User: The target is a TetR/AcrR family transcriptional regulator from Lapidilactobacillus: MPKTTFLNLSDARRREIDQLLVETFYDTPASQVKVATIVAKMGMSRGAFYKYFENIDDAFHYTLGQNAKVIRHDILYSIDDSDDNFFDGIENYLRWCTRLSRNSYYWQRLSLLTRSTAELAYREVQAIDVSSDFVKQVIAVIRKNQLNIDSDDEMISFLYFMLEMIISSLNDYIVNHWTTEQLLRDFGYRRKWLITNLEN

The starting design is an 84-residue minibinder: SERLRRLLSLLRFIEDPEFFARAALRFVDRLKEMSGGDEEVDRLIDELVDIFTKRFGYNPDEFKDLDIEEIADKLEELADKVLQ

In silico complex, binder last:
Amino acid sequence: MPKTTFLNLSDARRREIDQLLVETFYDTPASQVKVATIVAKMGMSRGAFYKYFENIDDAFHYTLGQNAKVIRHDILYSIDDSDDNFFDGIENYLRWCTRLSRNSYYWQRLSLLTRSTAELAYREVQAIDVSSDFVKQVIAVIRKNQLNIDSDDEMISFLYFMLEMIISSLNDYIVNHWTTEQLLRDFGYRRKWLITNLEN
Amino acid sequence: SERLRRLLSLLRFIEDPEFFARAALRFVDRLKEMSGGDEEVDRLIDELVDIFTKRFGYNPDEFKDLDIEEIADKLEELADKVLQ
């Protein structure tokens, strides 16, 4: 958990540090990152780093959690923005991701998540607030697609499964150097399997 | 429409400026389709699109300076004209 000294920073300074942490971790395993590297990037002392974070793992876990929240929100927004077509919402998000500049901060956020799934306690870091009106509206969109999902617990499990599936698809896109068409074709197979087995 | 106003209110909570620009432009496209060719609406839409294309040129580094609240306010004004 980030320490209070970090949480009390100005919004502008926290956003700057958040970005520098993504730049540090998106292409380098956390086990290979050193405090010296982080403090050099941020123009801070080693002592200041320990005022913000307990250790590298704390900074990494914070970075993963923040970016998982951002990406999750954007996926859910895309589903809500889908004219009640849950799978079209996902496909539109995936297509947009393939158009990102490889130099963009959003691409680095995606790369961080796709590379870090083995190091992430997914539900603990990416907890979905199902009490929020936003999440309730996304659930309503999913239910309008007539999927055979009965209970709230099953719906929550389905949401996490879908988020994991989207991240896995993006990882395949990145690692296998897929085109947009290859990614969307592969997602189309998964969509077909889900519709066939979840309808009725 | 209630969905469009909900999406508009959620735009202000998008943290990433690149995704915000995507969401805002999609929202503008929806309003343009609903306007039926109203010239004043089309002019306001063109002004908003010009903000994204001329001011920022789709440069990712410049998206971080995007004034999300200002753009969301302009989108709300536009939505009021189209949806009322």

How does it sit?

Expert: Every structure and binding outcome here is computed, not measured. The binder mainly uses its first two helices and their connecting loop. Its Leu7, Leu10, Ile14, Phe19 and Ala23 surround the target's Tyr77, while its Glu18, Phe19 and Arg22 rest against the target's Trp96. Binder arginines 3, 6, 26 and 30 meet a run of target aspartates, and the binder's Asp16 pairs with the target's Arg109.

User: What happens with phenylalanine in place of the binder's Arg26?

Expert: The variant is predicted to bind much more weakly. Arg26, in helix 2, forms a salt bridge and a backbone hydrogen bond with the target's Asp81. Phenylalanine can supply neither, which probably explains why no reliable pose emerges.

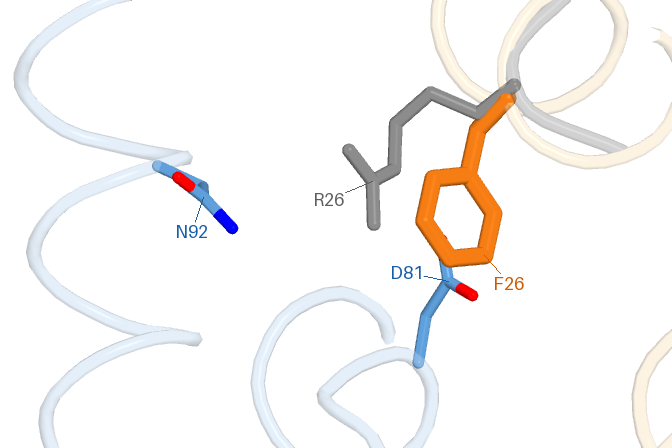
Phenylalanine (orange) in place of Arg26 (gray), overlaid on the earlier pose near the target's Asp81 and Asn92 (blue). Throughout, dashed lines are the polar contacts of just the one model drawn; the text follows the consensus of the predictions, so the two can differ.

User: And aspartate in place of Phe19?

Expert: Predicted binding is far weaker, again without a dependable pose. This helix 2 ring nestles among the target's Asp74, Tyr77, Tyr93, Trp96 and Tyr106. A small, charged group likely suits that mostly aromatic pocket poorly.

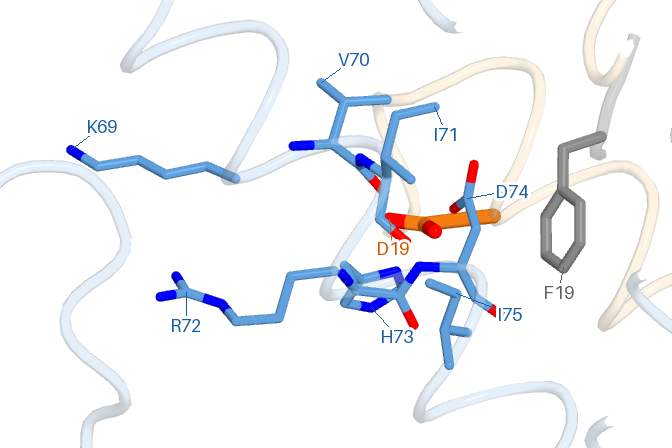
Aspartate in place of Phe19, overlaid on the earlier pose near target Val70, His73 and Asp74.

User: What about phenylalanine in place of Asp16?

Expert: It is predicted to bind much more weakly. The loop aspartate touches the target's Tyr106 and pairs with Arg109. Phenylalanine lies against target Trp96, Leu100 and Tyr106, with a backbone hydrogen bond to Asp74, but the pose shifts. The binder's Glu15 takes over the salt bridge and its Glu18 loses hydrogen bonds, so the added packing apparently cannot compensate.

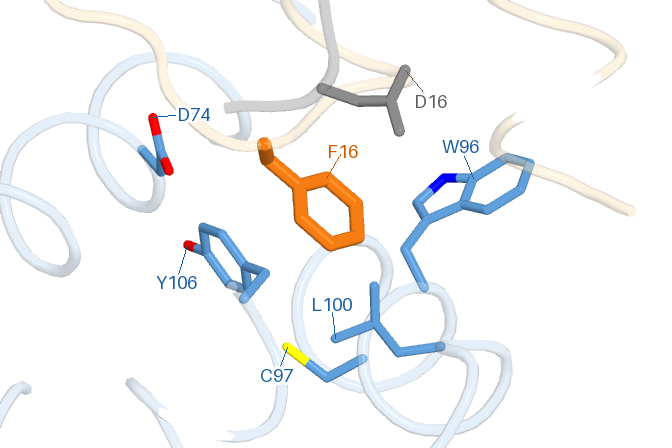
Phenylalanine in place of Asp16, with the old binder overlaid on the new pose, near target Trp96, Leu100 and Tyr106.

User: How does tyrosine in place of Arg22 fare?

Expert: This replacement is predicted to bind more tightly and gives the best design so far. Both side chains reach from helix 2 to the target's Trp96, but a flat ring may fit the indole better. The binder's Glu18 also trades a backbone hydrogen bond with target Tyr106 for contact with Leu100.

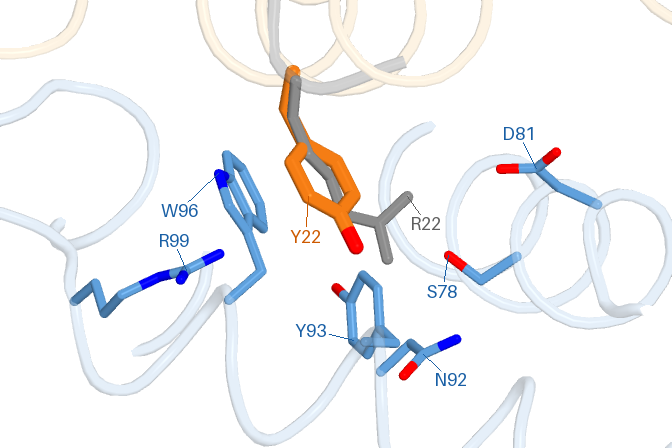
Tyrosine in place of Arg22, near target Asn92, Tyr93 and Trp96.

User: With Tyr22 kept, what does arginine in place of Glu33 do?

Expert: Predicted binding is essentially unchanged, so Glu33 stays. Neither residue at this helix 2 position holds a lasting contact with the target.

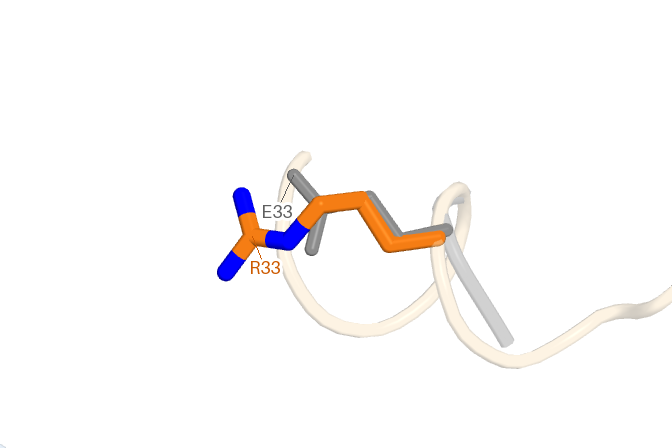
Arginine in place of Glu33, with no target residue near enough to draw.

User: And serine in place of Ile14?

Expert: It is predicted to bind about as well. The loop isoleucine leans on the target's Tyr77, whereas serine only grazes His73. That packing seems dispensable, though Ile14 is kept.

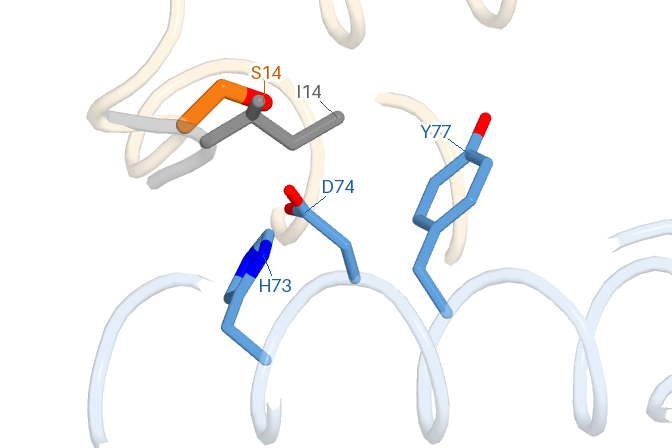
Serine in place of Ile14, near target His73, Asp74 and Tyr77.

User: What about lysine in place of Asp16?

Expert: Much weaker binding is predicted. Lysine still touches the target's Tyr106 and Arg109, and adds Val70, but the salt bridge gives way to neighboring positive charges. Together with the phenylalanine result, this suggests that the negative charge matters.

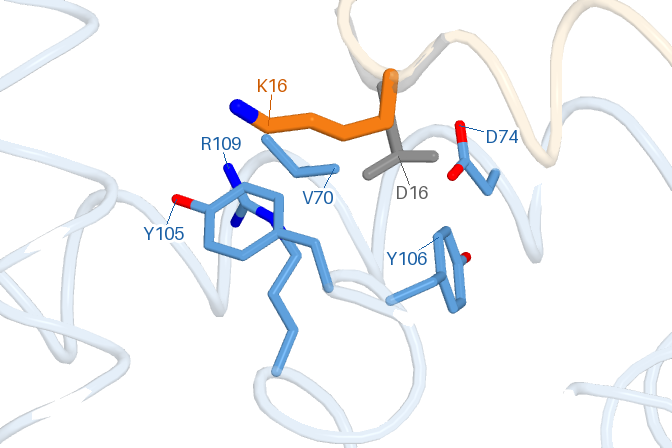
Lysine in place of Asp16, near target Val70, Tyr106 and Arg109.

User: What comes of phenylalanine in place of Ile14?

Expert: The binding prediction hardly moves, and the replacement is dropped. The ring keeps contact with the target's Tyr77 and adds His73, while the binder's Leu11 leaves Tyr77. Extra bulk brings no evident benefit.

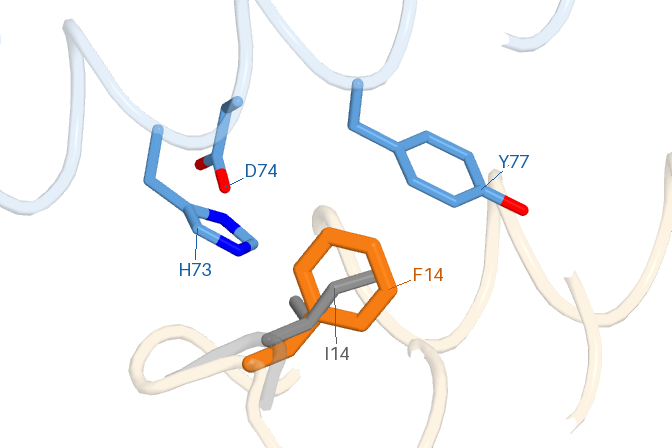
Phenylalanine in place of Ile14, near target His73, Asp74 and Tyr77.

User: And isoleucine in place of Tyr22?

Expert: It is predicted to bind more weakly than the best design so far. Isoleucine still touches the target's Trp96, but a branched chain may cover it less well than a ring. The binder's Asp16 also loses its packing against target Arg109.

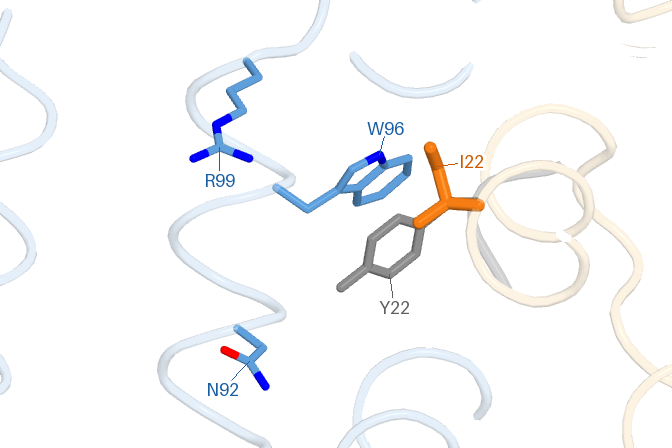
Isoleucine in place of Tyr22, near target Asn92, Trp96 and Arg99.

User: What does glutamate in place of Arg6 do?

Expert: Predicted binding stays level, and Arg6 remains. This helix 1 arginine pairs with the target's Asp80 and touches Gln137. Glutamate hydrogen-bonds to Gln137 while the binder's Arg3 picks up Asp80, perhaps offsetting the loss.

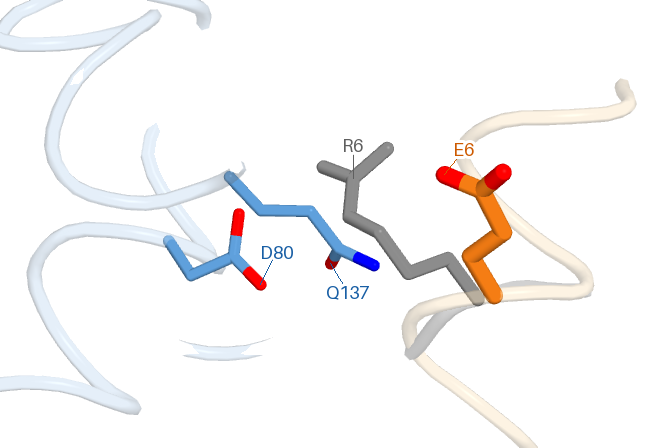
Glutamate in place of Arg6, near target Asp80 and Gln137.

User: And lysine in place of Arg3?

Expert: No real change in binding is predicted. In the best design so far, Arg3 of helix 1 merely brushes target residues Asp80 through Asp83. Lysine hydrogen-bonds to the backbone of target Asp80 and Ser82 and pairs with Asp84, but these contacts bring no gain, so Arg3 stays.

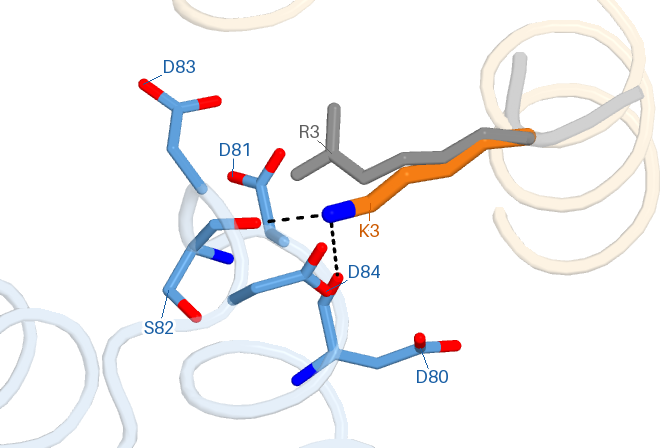
Lysine in place of Arg3, near target Asp80, Ser82 and Asp84.

User: The next step is tyrosine in place of Phe56. What follows?

Expert: It is expected to bind about equally and is set aside. Neither ring, in helix 3, consistently reaches the target.

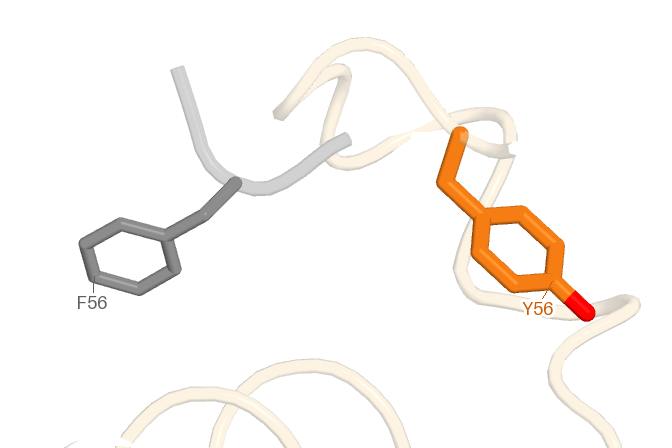
Tyrosine in place of Phe56, with the old binder overlaid on the new pose and no target residue near enough to draw.

User: What about glutamate in place of Arg3?

Expert: Predicted binding holds steady, and Arg3 again stays. Light contact gives way to a negative charge near the target's Asp84, suggesting that this position matters little whichever charge it carries.

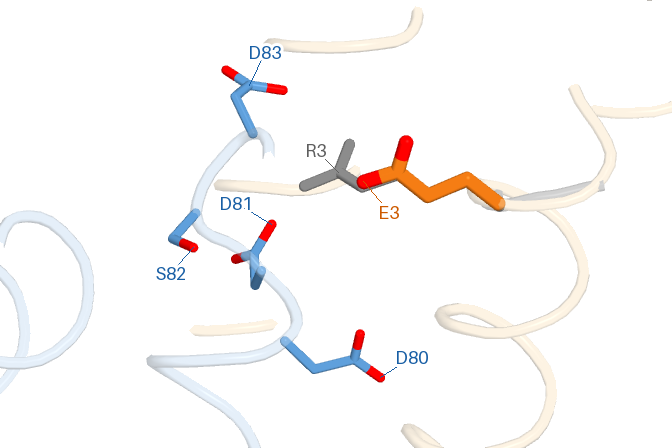
Glutamate in place of Arg3, near target Asp80, Asp81 and Asp83.

User: And tyrosine in place of Leu7?

Expert: The two are predicted to bind similarly, so leucine stays. From helix 1 it touches the target's Tyr77, Asp80 and Asp81. Tyrosine keeps the aspartates and adds a hydrogen bond to Asp80's backbone, but both it and the binder's Leu11 lose Tyr77, plausibly an even trade.

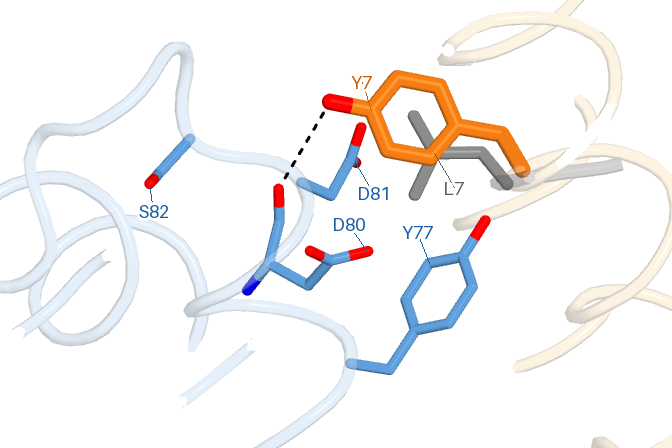
Tyrosine in place of Leu7, near target Tyr77, Asp80 and Asp81.

User: How does valine in place of Ile14 compare?

Expert: It leaves predicted binding much the same and is not kept. Valine loses the target's Tyr77 and just skims His73 and Asp74, further evidence of a tolerant position.

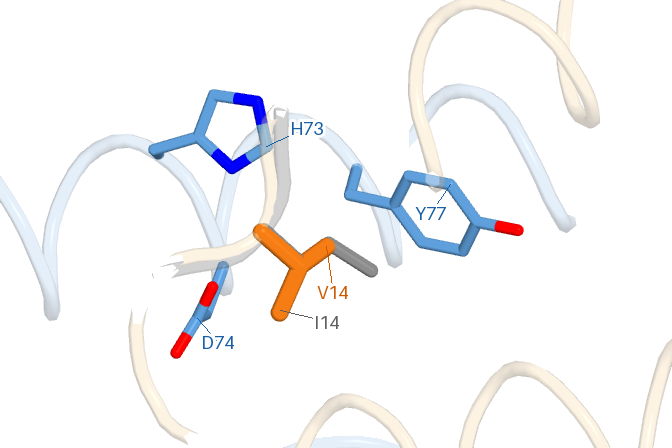
Valine in place of Ile14, near target His73, Asp74 and Tyr77.

User: And lysine in place of Leu66?

Expert: This variant is predicted to bind more tightly, becoming the best design so far. Neither residue, in helix 4, steadily contacts the target, so the effect is presumably indirect. The binder's Asp61 gains a hydrogen bond to target Tyr105's backbone, and its Asp65 pairs with target Arg15. These may outweigh the lost contacts of binder Leu11 with target Tyr77 and binder Glu18 with target Ser104.

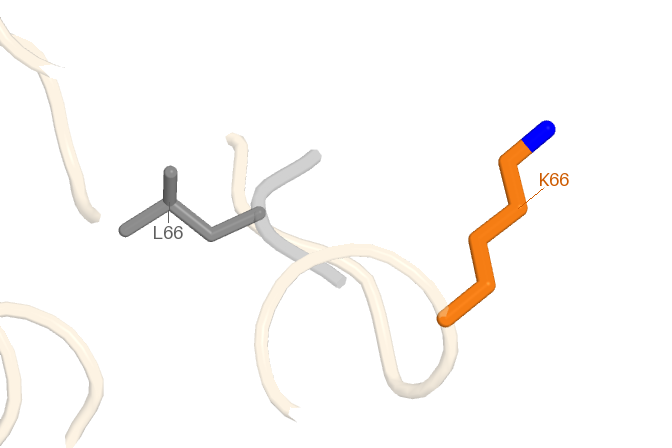
Lysine in place of Leu66, with the old binder overlaid on the new pose and no target residue near enough to draw.

User: Carrying Lys66 forward, what about valine in place of Tyr22?

Expert: The prediction is that it binds more weakly. Valine still touches the target's Trp96, but the binder's Glu18 no longer does, and its Arg3 and Arg6 lose their salt bridges. As with isoleucine, a smaller, branched chain seems a poor substitute for the ring.

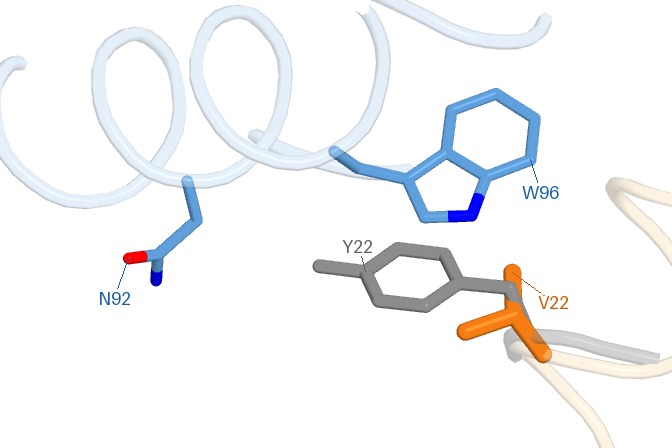
Valine in place of Tyr22, near target Asn92 and Trp96.

User: And lysine in place of Pro17?

Expert: Predicted binding is about the same, so proline stays. Neither residue, at the start of helix 2, keeps hold of the target. Some contacts shift elsewhere, including the loss of binder Asp61's hydrogen bond, which cautions against crediting that bond for the earlier gain.

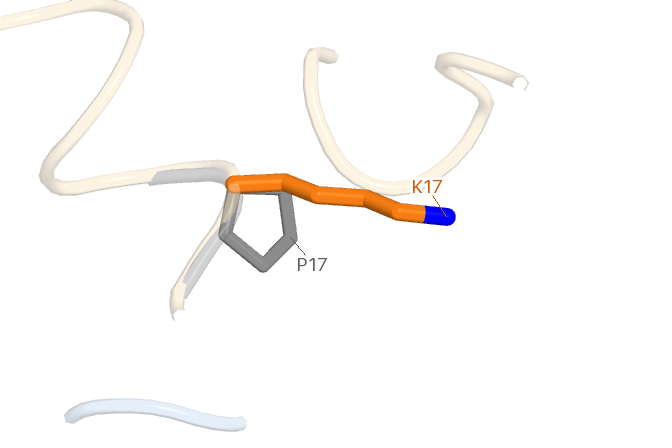
Lysine in place of Pro17, with no target residue near enough to draw.

User: Which design is best overall?

Expert: The one with tyrosine in place of Arg22 and lysine in place of Leu66. It has a confidently modelled interface and is predicted to bind much more tightly than the start.

Its sequence is: SERLRRLLSLLRFIEDPEFFAYAALRFVDRLKEMSGGDEEVDRLIDELVDIFTKRFGYNPDEFKDKDIEEIADKLEELADKVLQ

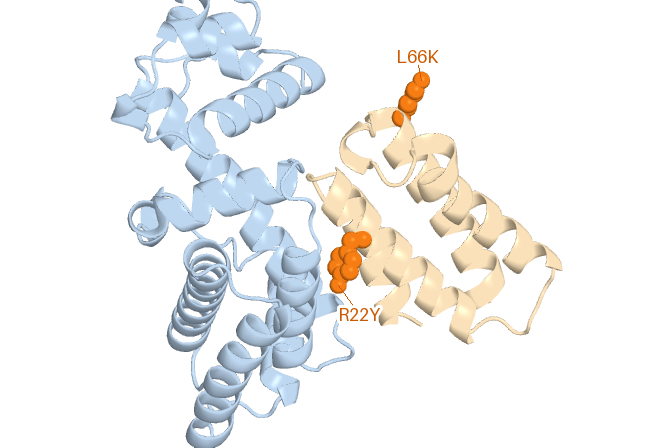
The final complex, with the target pale blue, the binder pale orange, and binder Tyr22 and Lys66 as orange spheres.

User: What does this target want from a binder?

Expert: The predictions favor a ring at binder position 19 in the target's aromatic pocket, and tyrosine at 22 against target Trp96. Flanking these, they favor aspartate at 16 opposite target Arg109 and arginine at 26 opposite target Asp81. Lysine at 66 also helps, apparently indirectly. Binder positions 3, 6, 7 and 14 tolerate the replacements tried, as do 17, 33 and 56, which lack steady target contacts. The predictions argue against aspartate at 19, isoleucine or valine at 22, and giving up the complementary charge at 16 or 26.